The surface this antibody Fv covered on its target, a DUF2262 domain-containing protein from Flavobacteriales, ran from a set of strands rich in glutamates across an aromatic loop to the C-terminus. The structures and binding outcomes that follow all came from computation, and none was measured.

Target: MKTKRNKHQVLTKFGEILFEEYEFQNEWIAKIPDDNYEISFIIENKIDWDLIKQIVEELIDKKKNLTEIAESVLIPFYKSIFNNEYQEREGYFELICIEIKKYDGNYENFKCEINLCFAIHSKTNFVMDPYATYSCTFLKEYYNYVLAKVEREI

Starting design: VH: QVQLQQSGPEVVKPGASVKMSCKASGYIFNIRYSHWVRQKPGQGLDWIGYISIDSVYLDYDEKFKGKATLTSDTSTSTAYMELSSLRSEDTAVYYCARPMSRYKVSLELAYWGQGTLVTVSS VL: DIVMTQSPDSLAVSLGERVTMNCKSSQSLLYGPDEIELLAWYQQKPGQSPKLLIYWGSTRASGVPDRFSGSGSGTDFTLTISSVQAEDVAVYYCQQSLDGITFGGGTKLEIK

Co-folded model of the target and the binder:
């Protein structure tokens, strides 16, 4: 049976971002305009939408930097699993989701745990690990994001 | 209530083309990949290929290259398949299907449309 | 080029009987470091679309009755129905997903 999905619009400096709640998962998901990735978070308590707005704005702003850091570790991670076929197949990682796992704090001093999720592809039409996502978990305290975890999940 | 709605049956003559659609709603709207499968009368299942709904990624089984063309419409989460140069042996039910995962190509096809019957007769 | 072979082509059994059907692949379906079998089973009832029953060799899809179970590894896989019901009349297909998608030829289940 379908139920009406809750929606919440967040006005950011990058435009309006529409979050929609997934009814049986307690998960809010927004597609990012003019891009192919999503930002999501799971409800654990009351939602602080002002804090979510701030976190989302920072993630969009830092996406390129975080993605570059993630790729730098994901490539050797892939090679350790699949015996160095990355270059031979012209592999690349596509960011598909940023998950906000945990968050706390206020406008001036928030903490968060975020997970950048990637799919791996080949420019030469080889199938590269189609059942897995590759993830980098970052912890933000104060001003910096610190890479805490690299994993492959099916 | 997850649904893939396919376009209605087609009766065409040899040499014609048809274009069919598969529209997702509900949770399936956010599933990134759409697959296509052919079933000839009284026969088994043949995978045709897949397309991502943003049309960035697609692939075809070798025997359908040149026969099938996959396209999509991101705003409506609709996948399309066009079959060209139809012959009587192309008479079949054509299914669309989507995997369990929103993000992975994943080839365990959890959600199926009702099928589109294409009949090619002279 | 993974070939999937199902046997038997058809079965006829009485209600409540235990049924097994087999699927053999031309090469191992074990996937990488995850050690999962990329083998799925589908049920297609007369006039209906296929329905996913089992994935990763032995994991039941959501909503599938407990009487359905998958087993096997490598190249040899089995679908078991512990107590056949009237609504189980269907063709059952196995599917590999290690290299593209290939379906088996199907096993037709009928009630005597």
């Amino acid at each position: 049976m379908k139920t009406k999905r809750n929606k919440h619009q967040v006005l950011t400096k990058f435009g309006e971002i529409l979050f929609e709640e997934y009814e049986f998962q307690n998960e809010w998901i927004a597609k990012i305009p003019d891009d192919n990735y999503e930002i999501s978070f799971i409800i654990e308590n009351k939602i602080d939408w002002d804090l979510i707005k701030q976190i989302v704005e920072e993630l969009i702003d830092k996406k390129k930097n975080l993605t570059e850091i993630a790729e730098s570790v994901l490539i050797p991670f892939y090679k350790s699993i699949f015996n160095n076929e990355y270059q031979e197949r012209e592999g690349y990682f596509e960011l598909i989701c940023i998950e906000i796992k945990k968050y706390d704090g206020n406008y001036e001093n928030f903490k968060c745990e975020i997970n950048l999720c990637f799919a791996i592809h080949s420019k030469t039409n080889f199938v590269m690990d189609p059942y897995a996502t590759y993830s980098c978990t970052f912890l933000k305290e104060y001003y910096n994001y610190v890479l805490a975890k690299v994993e492959r999940e099916i | 209530q997850v649904q893939l709605q396919q376009s209605g049956p087609e009766v065409v003559k040899p040499g014609a083309s048809v274009k069919m659609s598969c529209k997702a709603s509900g949770y399936i709207f956010n599933i990134r990949y759409s697959h296509w499968v052919r079933q000839k009368p009284g026969q088994g299942l043949d995978w045709i290929g897949y397309i991502s709904i943003d049309s960035v990624y697609l692939d075809y089984d070798e025997k359908f290259k040149g026969k099938a063309t996959l396209t999509s419409d991101t705003s409506t989460s609709t996948a399309y398949m066009e079959l060209s140069s139809l012959r009587s042996e192309d008479t079949a039910v054509y299914y669309c299907a989507r995997p369990m995962s929103r993000y992975k190509v994943s080839l365990e096809l959890a959600y199926w449309g009702q099928g589109t019957l294409v009949t090619v007769s002279s | 080029d993974i070939v999937m072979t199902q046997s038997p082509d058809s079965l006829a059994v009485s209600l409540g009987e235990r049924v097994t059907m087999n699927c053999k692949s031309s090469q191992s379906l074990l996937y990488g470091p995850d050690e999962i079998e990329l083998l799925a089973w589908y049920q297609q009832k007369p006039g209906q679309s296929p329905k996913l029953l089992i994935y990763w060799g032995s994991t039941r899809a959501s909503g599938v009755p407990d009487r359905f179970s998958g087993s096997g590894s490598g190249t040899d896989f089995t679908l078991t129905i512990s107590s056949v019901q009237a609504e189980d009349v269907a063709v059952y297909y196995c599917q590999q997903s290690l290299d593209g998608i290939t379906f088996g030829g199907g096993t037709k289940l009928e009630i005597k």

Numbering is sequential along each chain. Binder residues are marked HC (heavy chain) or LC (light chain), and unmarked residues are the target's. Each mutant was compared with the parent sequence, meaning the best design up to that point.

The first mutant was HC L107S, in CDR-H3, where the leucine had rested against Y131. It was predicted to perform better than the parent sequence and was carried forward. The serine only grazed Y131, but HC V105 gained contact with V127 and a backbone hydrogen bond to P130, while LC S97 settled against Y131. Removing bulk probably let the neighboring residues seat more closely.

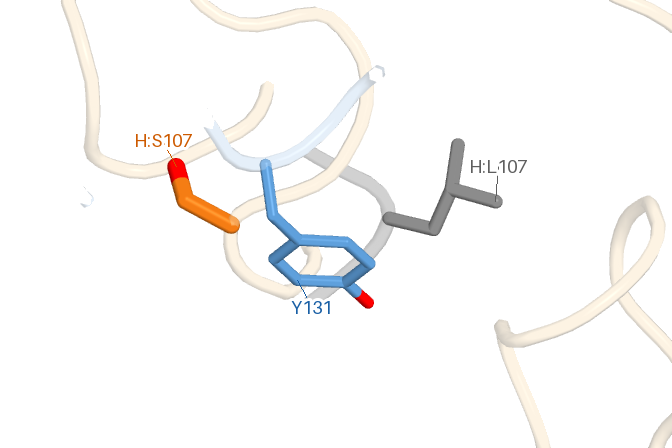
HC L107S beside Y131, with the old binder laid onto the new pose, the old side chain gray, the new one orange and the target blue. In every panel, a dashed line is a polar contact in that particular model; the description keeps to bonds found in a majority of the models.

Next came HC N30T/V56R with LC G57A. The asparagine lay against Y22, the valine brushed N36 and N125, and the glycine had no lasting contact. The modelled binding was about as strong as before, so the parent sequence stayed. The threonine kept Y22, the arginine reached N36 and formed a salt bridge with E94, and the alanine remained uninvolved. The contacts did not explain why the added bridge brought no net gain.

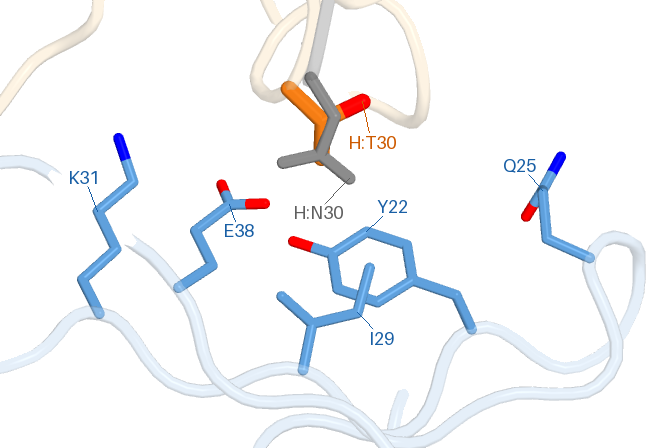
HC N30T with Y22, Q25, I29, K31 and E38.

HC N30D/L58K replaced the same asparagine at Y22 and a CDR-H2 leucine that skimmed N125. The pair was predicted to be detrimental. The lysine stayed peripheral and the aspartate lost Y22, although HC R32 and HC Y50 gained contacts. A carboxylate may have been unwelcome on this acidic face, but the lysine could also have contributed.

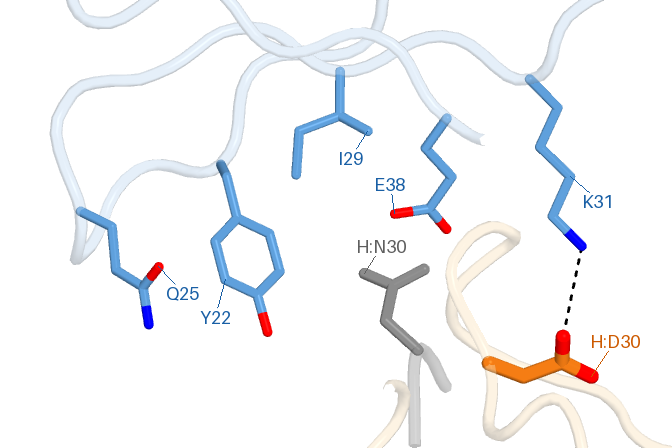
HC N30D with Y22, Q25, I29, K31 and E38.

In HC Y50N with LC Y31W, the HC tyrosine had grazed V127, while the LC tyrosine had hydrogen-bonded to D129 and leaned on Y131. The mutant's computed binding fell short of the parent sequence's. The asparagine made no lasting contact, and the tryptophan lay against F82, D129 and P130, without the hydrogen bond. LC D34 now sat near the like-charged D129 and HC V105 lost V127, suggesting that the larger ring disturbed its surroundings.

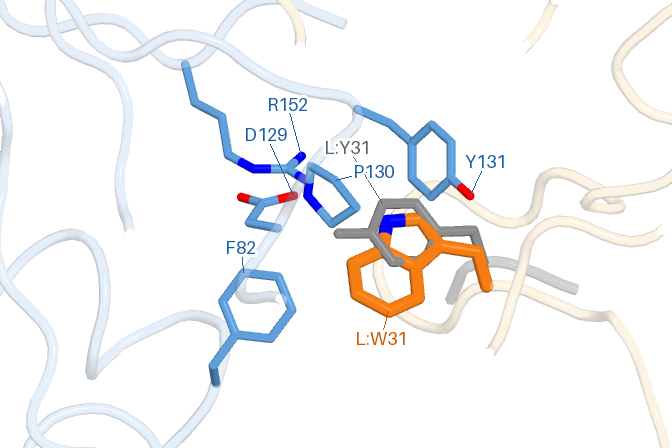
LC Y31W with F82, D129, P130, Y131 and R152.

HC F29Y with LC D34K changed a phenylalanine at the fringe of Y22 and K31, and a CDR-L1 aspartate that formed a salt bridge with R152 and touched I154. This mutant was predicted to perform far worse than the parent sequence and could not be placed reliably on the target. A lysine facing R152 would turn attraction into repulsion, a plausible cause, though it was not tested alone.

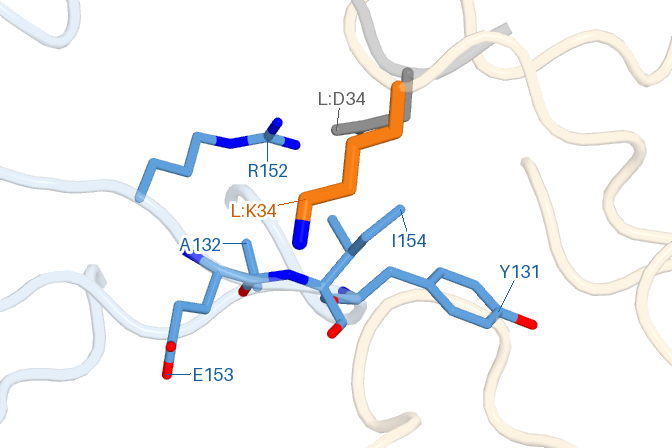
LC D34K laid onto the earlier design's pose, near Y131, R152 and I154.

HC S106V with LC S97W altered serines that both touched Y131, the HC one also making a backbone hydrogen bond to P130 and the LC one hydrogen-bonding to Y131. Binding was expected to be weaker afterward. The valine added contact with P130, and the tryptophan lay against Y131 and bonded to it through the backbone. HC K104 lost T133, which might reflect crowding, but the contacts offered no clear explanation.

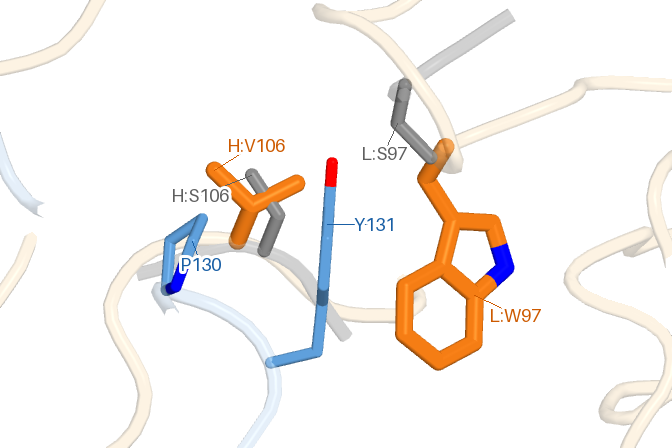
HC S106V and LC S97W with P130 and Y131.

HC V56R/V105P/S106L combined the change at the valine near N36 and N125 with mutations in CDR-H3, where HC V105 covered V127 and P130, HC S106 touched Y131, and both made backbone hydrogen bonds to P130. The combination was predicted to be beneficial and became the parent sequence. The arginine again paired with E94. The proline, lacking an amide hydrogen, gave up its bond but still covered V127 and P130, while the leucine kept its bond and spread over P130 and Y131. LC L98 also gained a backbone hydrogen bond to Y131. A stiffer, more hydrophobic loop plausibly suited this patch, though no mutation could be credited individually.

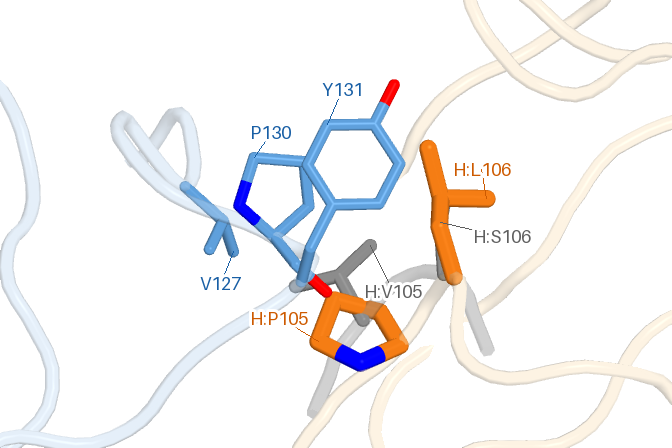
HC V105P/S106L with V127, P130 and Y131.

HC N30T with LC L30F revisited the asparagine against Y22 and changed a CDR-L1 leucine with no stable target contact. In the model, this mutant outperformed the parent sequence, and both mutations were kept. The threonine held Y22 and the phenylalanine stayed off the target, while HC Y57 gained F126 and HC Y103 gained T133. The benefit may have come indirectly through loop shape, especially as HC N30T had earlier been part of a neutral mutant.

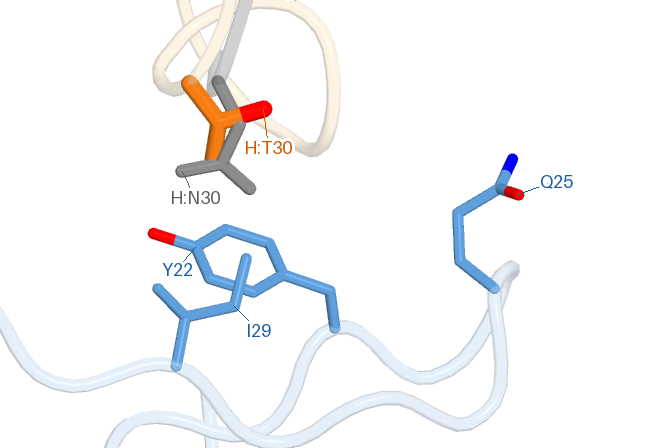
HC N30T with Y22, Q25 and I29.

HC Y27S removed a CDR-H1 ring that rested on Q25. Against the target, it was predicted to do worse than the parent sequence. The serine touched F24 instead, HC R32 lost its salt bridge to E38 and its hydrogen bond to the I96 backbone, and HC Y33 lost V127. The tyrosine thus seemed to help position the whole loop.

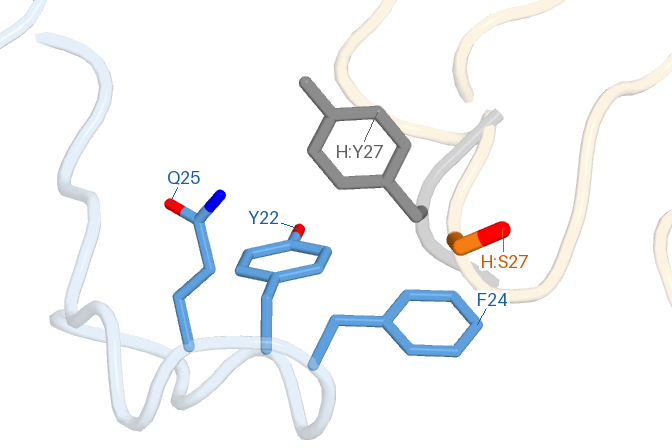
HC Y27S with Y22, F24 and Q25.

HC R32Y with LC S97D replaced the arginine that engaged E38 and I96, and the serine whose backbone bonded to Y131. With these changes, modelled binding weakened. The aspartate preserved the backbone bond, but the tyrosine merely brushed Q25, and HC K104 lost its packing against I154. Losing the charge partner of E38 was the likelier cause, although the new aspartate may have added to it.

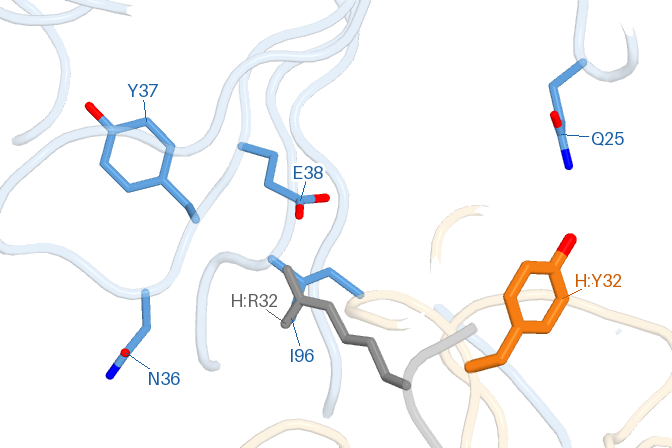
HC R32Y with Q25, N36, Y37, E38 and I96.

LC D34M changed only the aspartate that paired with R152 and touched I154. It was predicted to be severely detrimental, and no dependable binding geometry emerged. Methionine could in principle lie against I154 but offers R152 no charge, so losing the salt bridge appeared damaging even without a lysine's repulsion.

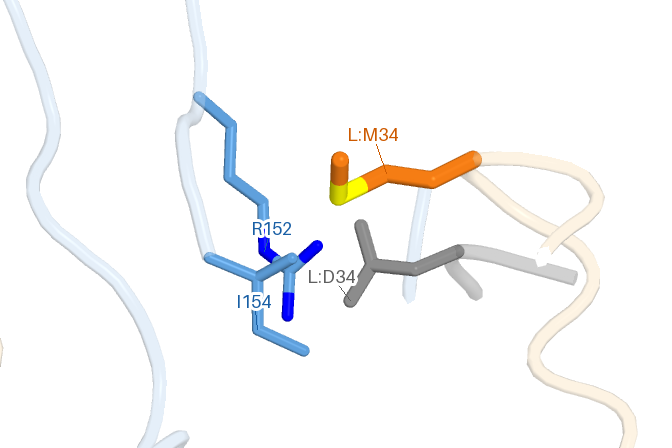
LC D34M with R152 and I154.

LC D34T put a small polar residue at that same position beside R152 and I154. Its computed binding fell far below that of the parent sequence, again without a trustworthy placement. A hydroxyl apparently could not stand in for the carboxylate. Taken together, the lysine, methionine and threonine pointed to a need for negative charge here.

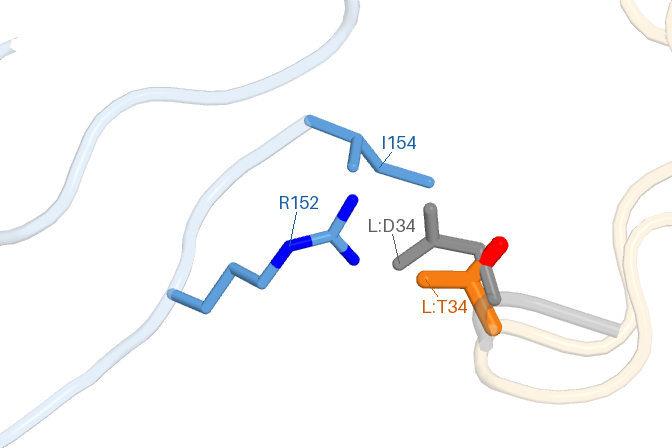
LC D34T laid onto the earlier design's pose, near R152 and I154.

HC P105G/L106V trimmed the proline covering V127 and P130 and the leucine covering P130 and Y131. The mutant was predicted to perform far worse than the parent sequence. The glycine hardly reached P130, the valine retained only Y131, and the backbone hydrogen bond to P130 disappeared. HC R32 also switched from E38 to E94. Since valine at HC 106 had kept that bond in an earlier mutant, I suspect the flexible glycine loosened the loop.

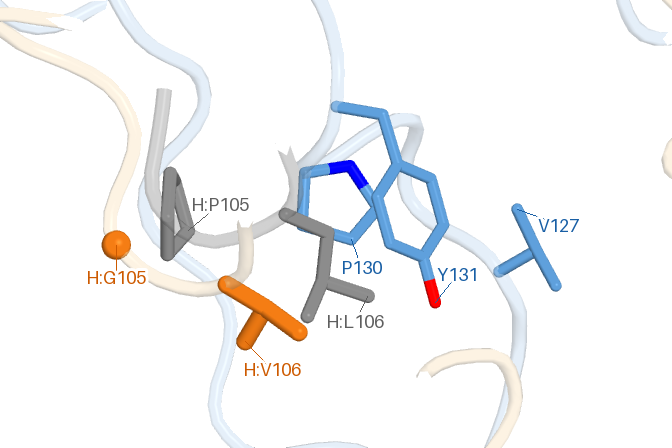
HC P105G/L106V with V127, P130 and Y131.

HC Y50M/Y57L/R102N altered a tyrosine grazing V127, a tyrosine that hydrogen-bonded to Y92 and H121 while lying along H121, N125, F126 and V127, and an arginine paired with E27. Binding was then expected to be much weaker. None of the replacements held a contact, and HC R32 again left E38 for E94. Leucine lacks the reach and hydroxyl of tyrosine, and asparagine lacks the charge of arginine, so either loss could have dominated.

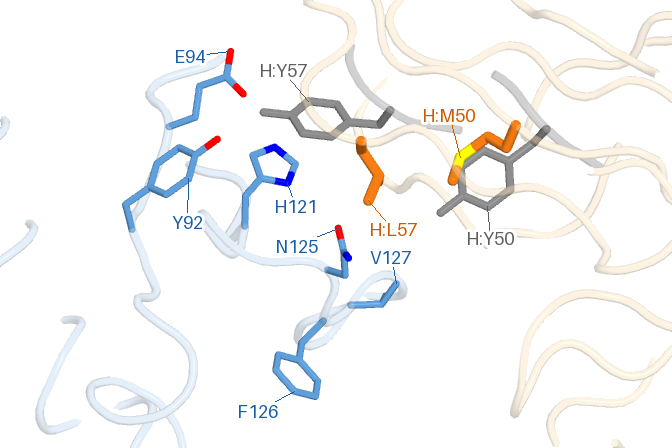
HC Y50M/Y57L with Y92, E94, H121, N125, F126 and V127.

HC D54N/S101R involved an aspartate at the edge of N36 and a CDR-H3 serine with no consistent contact. The model scored the pair as detrimental. The asparagine only skimmed K31 and N36, and the arginine found no partner. Despite small gains elsewhere, HC R32 lost E38, and HC Y57 lost F126 and its hydrogen bond to H121. The harm looked indirect, perhaps from fitting a bulky arginine into CDR-H3.

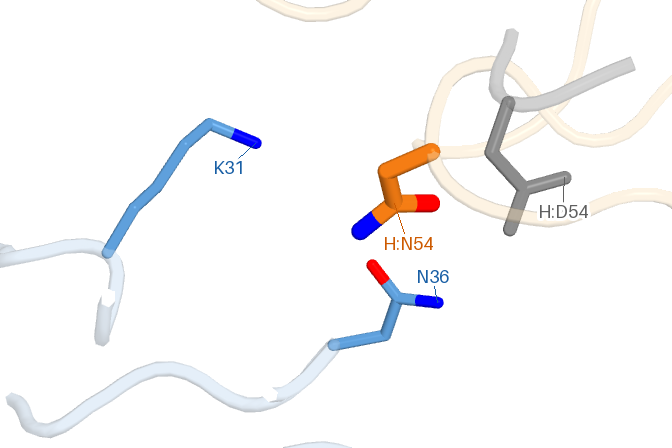
HC D54N with K31 and N36.

HC R56V with LC I101A reverted the arginine paired with E94 and shortened a CDR-L3 isoleucine that did not engage the target. Predicted binding dropped below that of the parent sequence. The valine just brushed N125, the alanine stayed uninvolved, HC D54 ended up near the like-charged E94, and HC R32 lost E38. The arginine may have offset that clustered negative charge, but its earlier neutral showing and the accompanying LC mutation left its contribution uncertain.

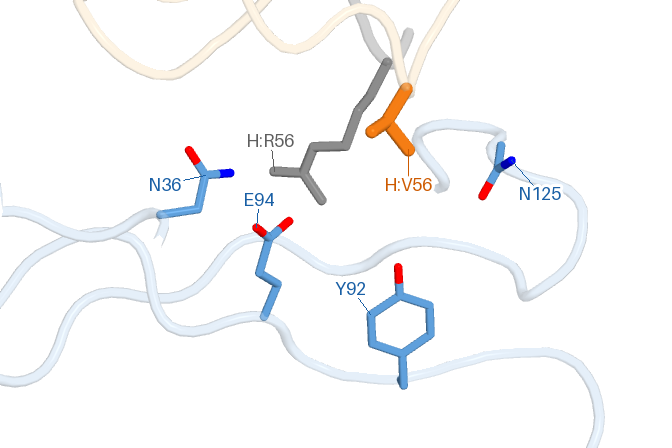
HC R56V with N36, Y92, E94 and N125.

HC R102N/Y103N replaced the arginine paired with E27 and the tyrosine that hydrogen-bonded to E38 and lay across I96, C97 and T133. This mutant was computed to perform far worse than the parent sequence. HC N102 made no lasting contact, HC N103 kept only I96 and T133, and HC Y57 lost part of its hold. The short amides probably could not reach the glutamates. Both mutants carrying HC R102N had fared very poorly in the predictions, though neither isolated it.

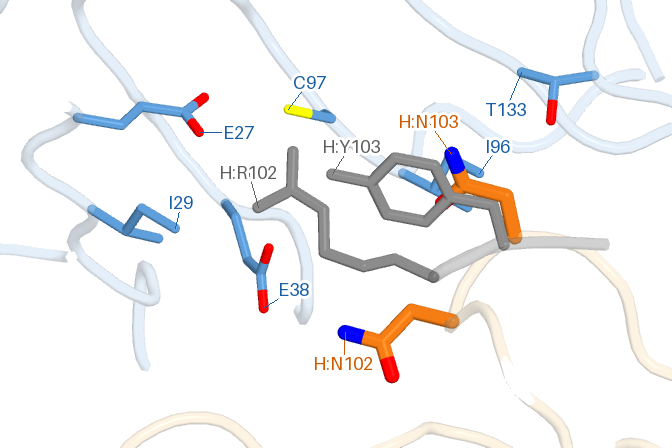
HC R102N/Y103N with E27, I29, E38, I96, C97 and T133.

The best design overall carried HC N30T/V56R/V105P/S106L/L107S and LC L30F. It was predicted to bind far better than the starting design, with a confidently modelled interface.

Final design: VH: QVQLQQSGPEVVKPGASVKMSCKASGYIFTIRYSHWVRQKPGQGLDWIGYISIDSRYLDYDEKFKGKATLTSDTSTSTAYMELSSLRSEDTAVYYCARPMSRYKPLSELAYWGQGTLVTVSS VL: DIVMTQSPDSLAVSLGERVTMNCKSSQSLFYGPDEIELLAWYQQKPGQSPKLLIYWGSTRASGVPDRFSGSGSGTDFTLTISSVQAEDVAVYYCQQSLDGITFGGGTKLEIK

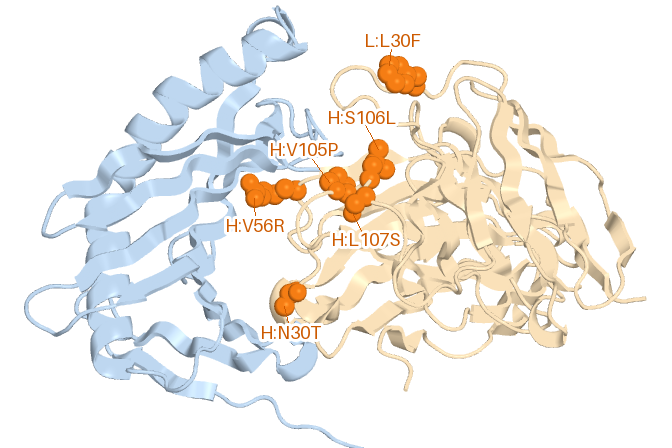
The final complex, with the target pale blue, the binder pale orange and the side chains that differ from the start as orange spheres.

For this target, the predictions favored matching charges on both sides of a hydrophobic center. The clearest requirement was the aspartate at LC 34, facing R152. On the acidic strands, they favored arginines at HC 32, HC 102 and, less certainly, HC 56, facing E38, E27 and E94 respectively, though these were only tested alongside other mutations. Tyrosines suited HC 57 and HC 103, where ring packing combined with hydrogen bonding, and HC 27, which appeared to steady CDR-H1.

Over V127, P130 and Y131, the predictions favored proline at HC 105, leucine at HC 106 and a small serine at HC 107, with HC K104 and LC Y31 retained against Y131. They argued against neutralizing or reversing LC D34, shortening those arginines and tyrosines, or stripping the CDR-H3 tip of its bulk and stiffness. More tentatively, they also disfavored an acid at HC 30 and tryptophan at LC 31 or LC 97.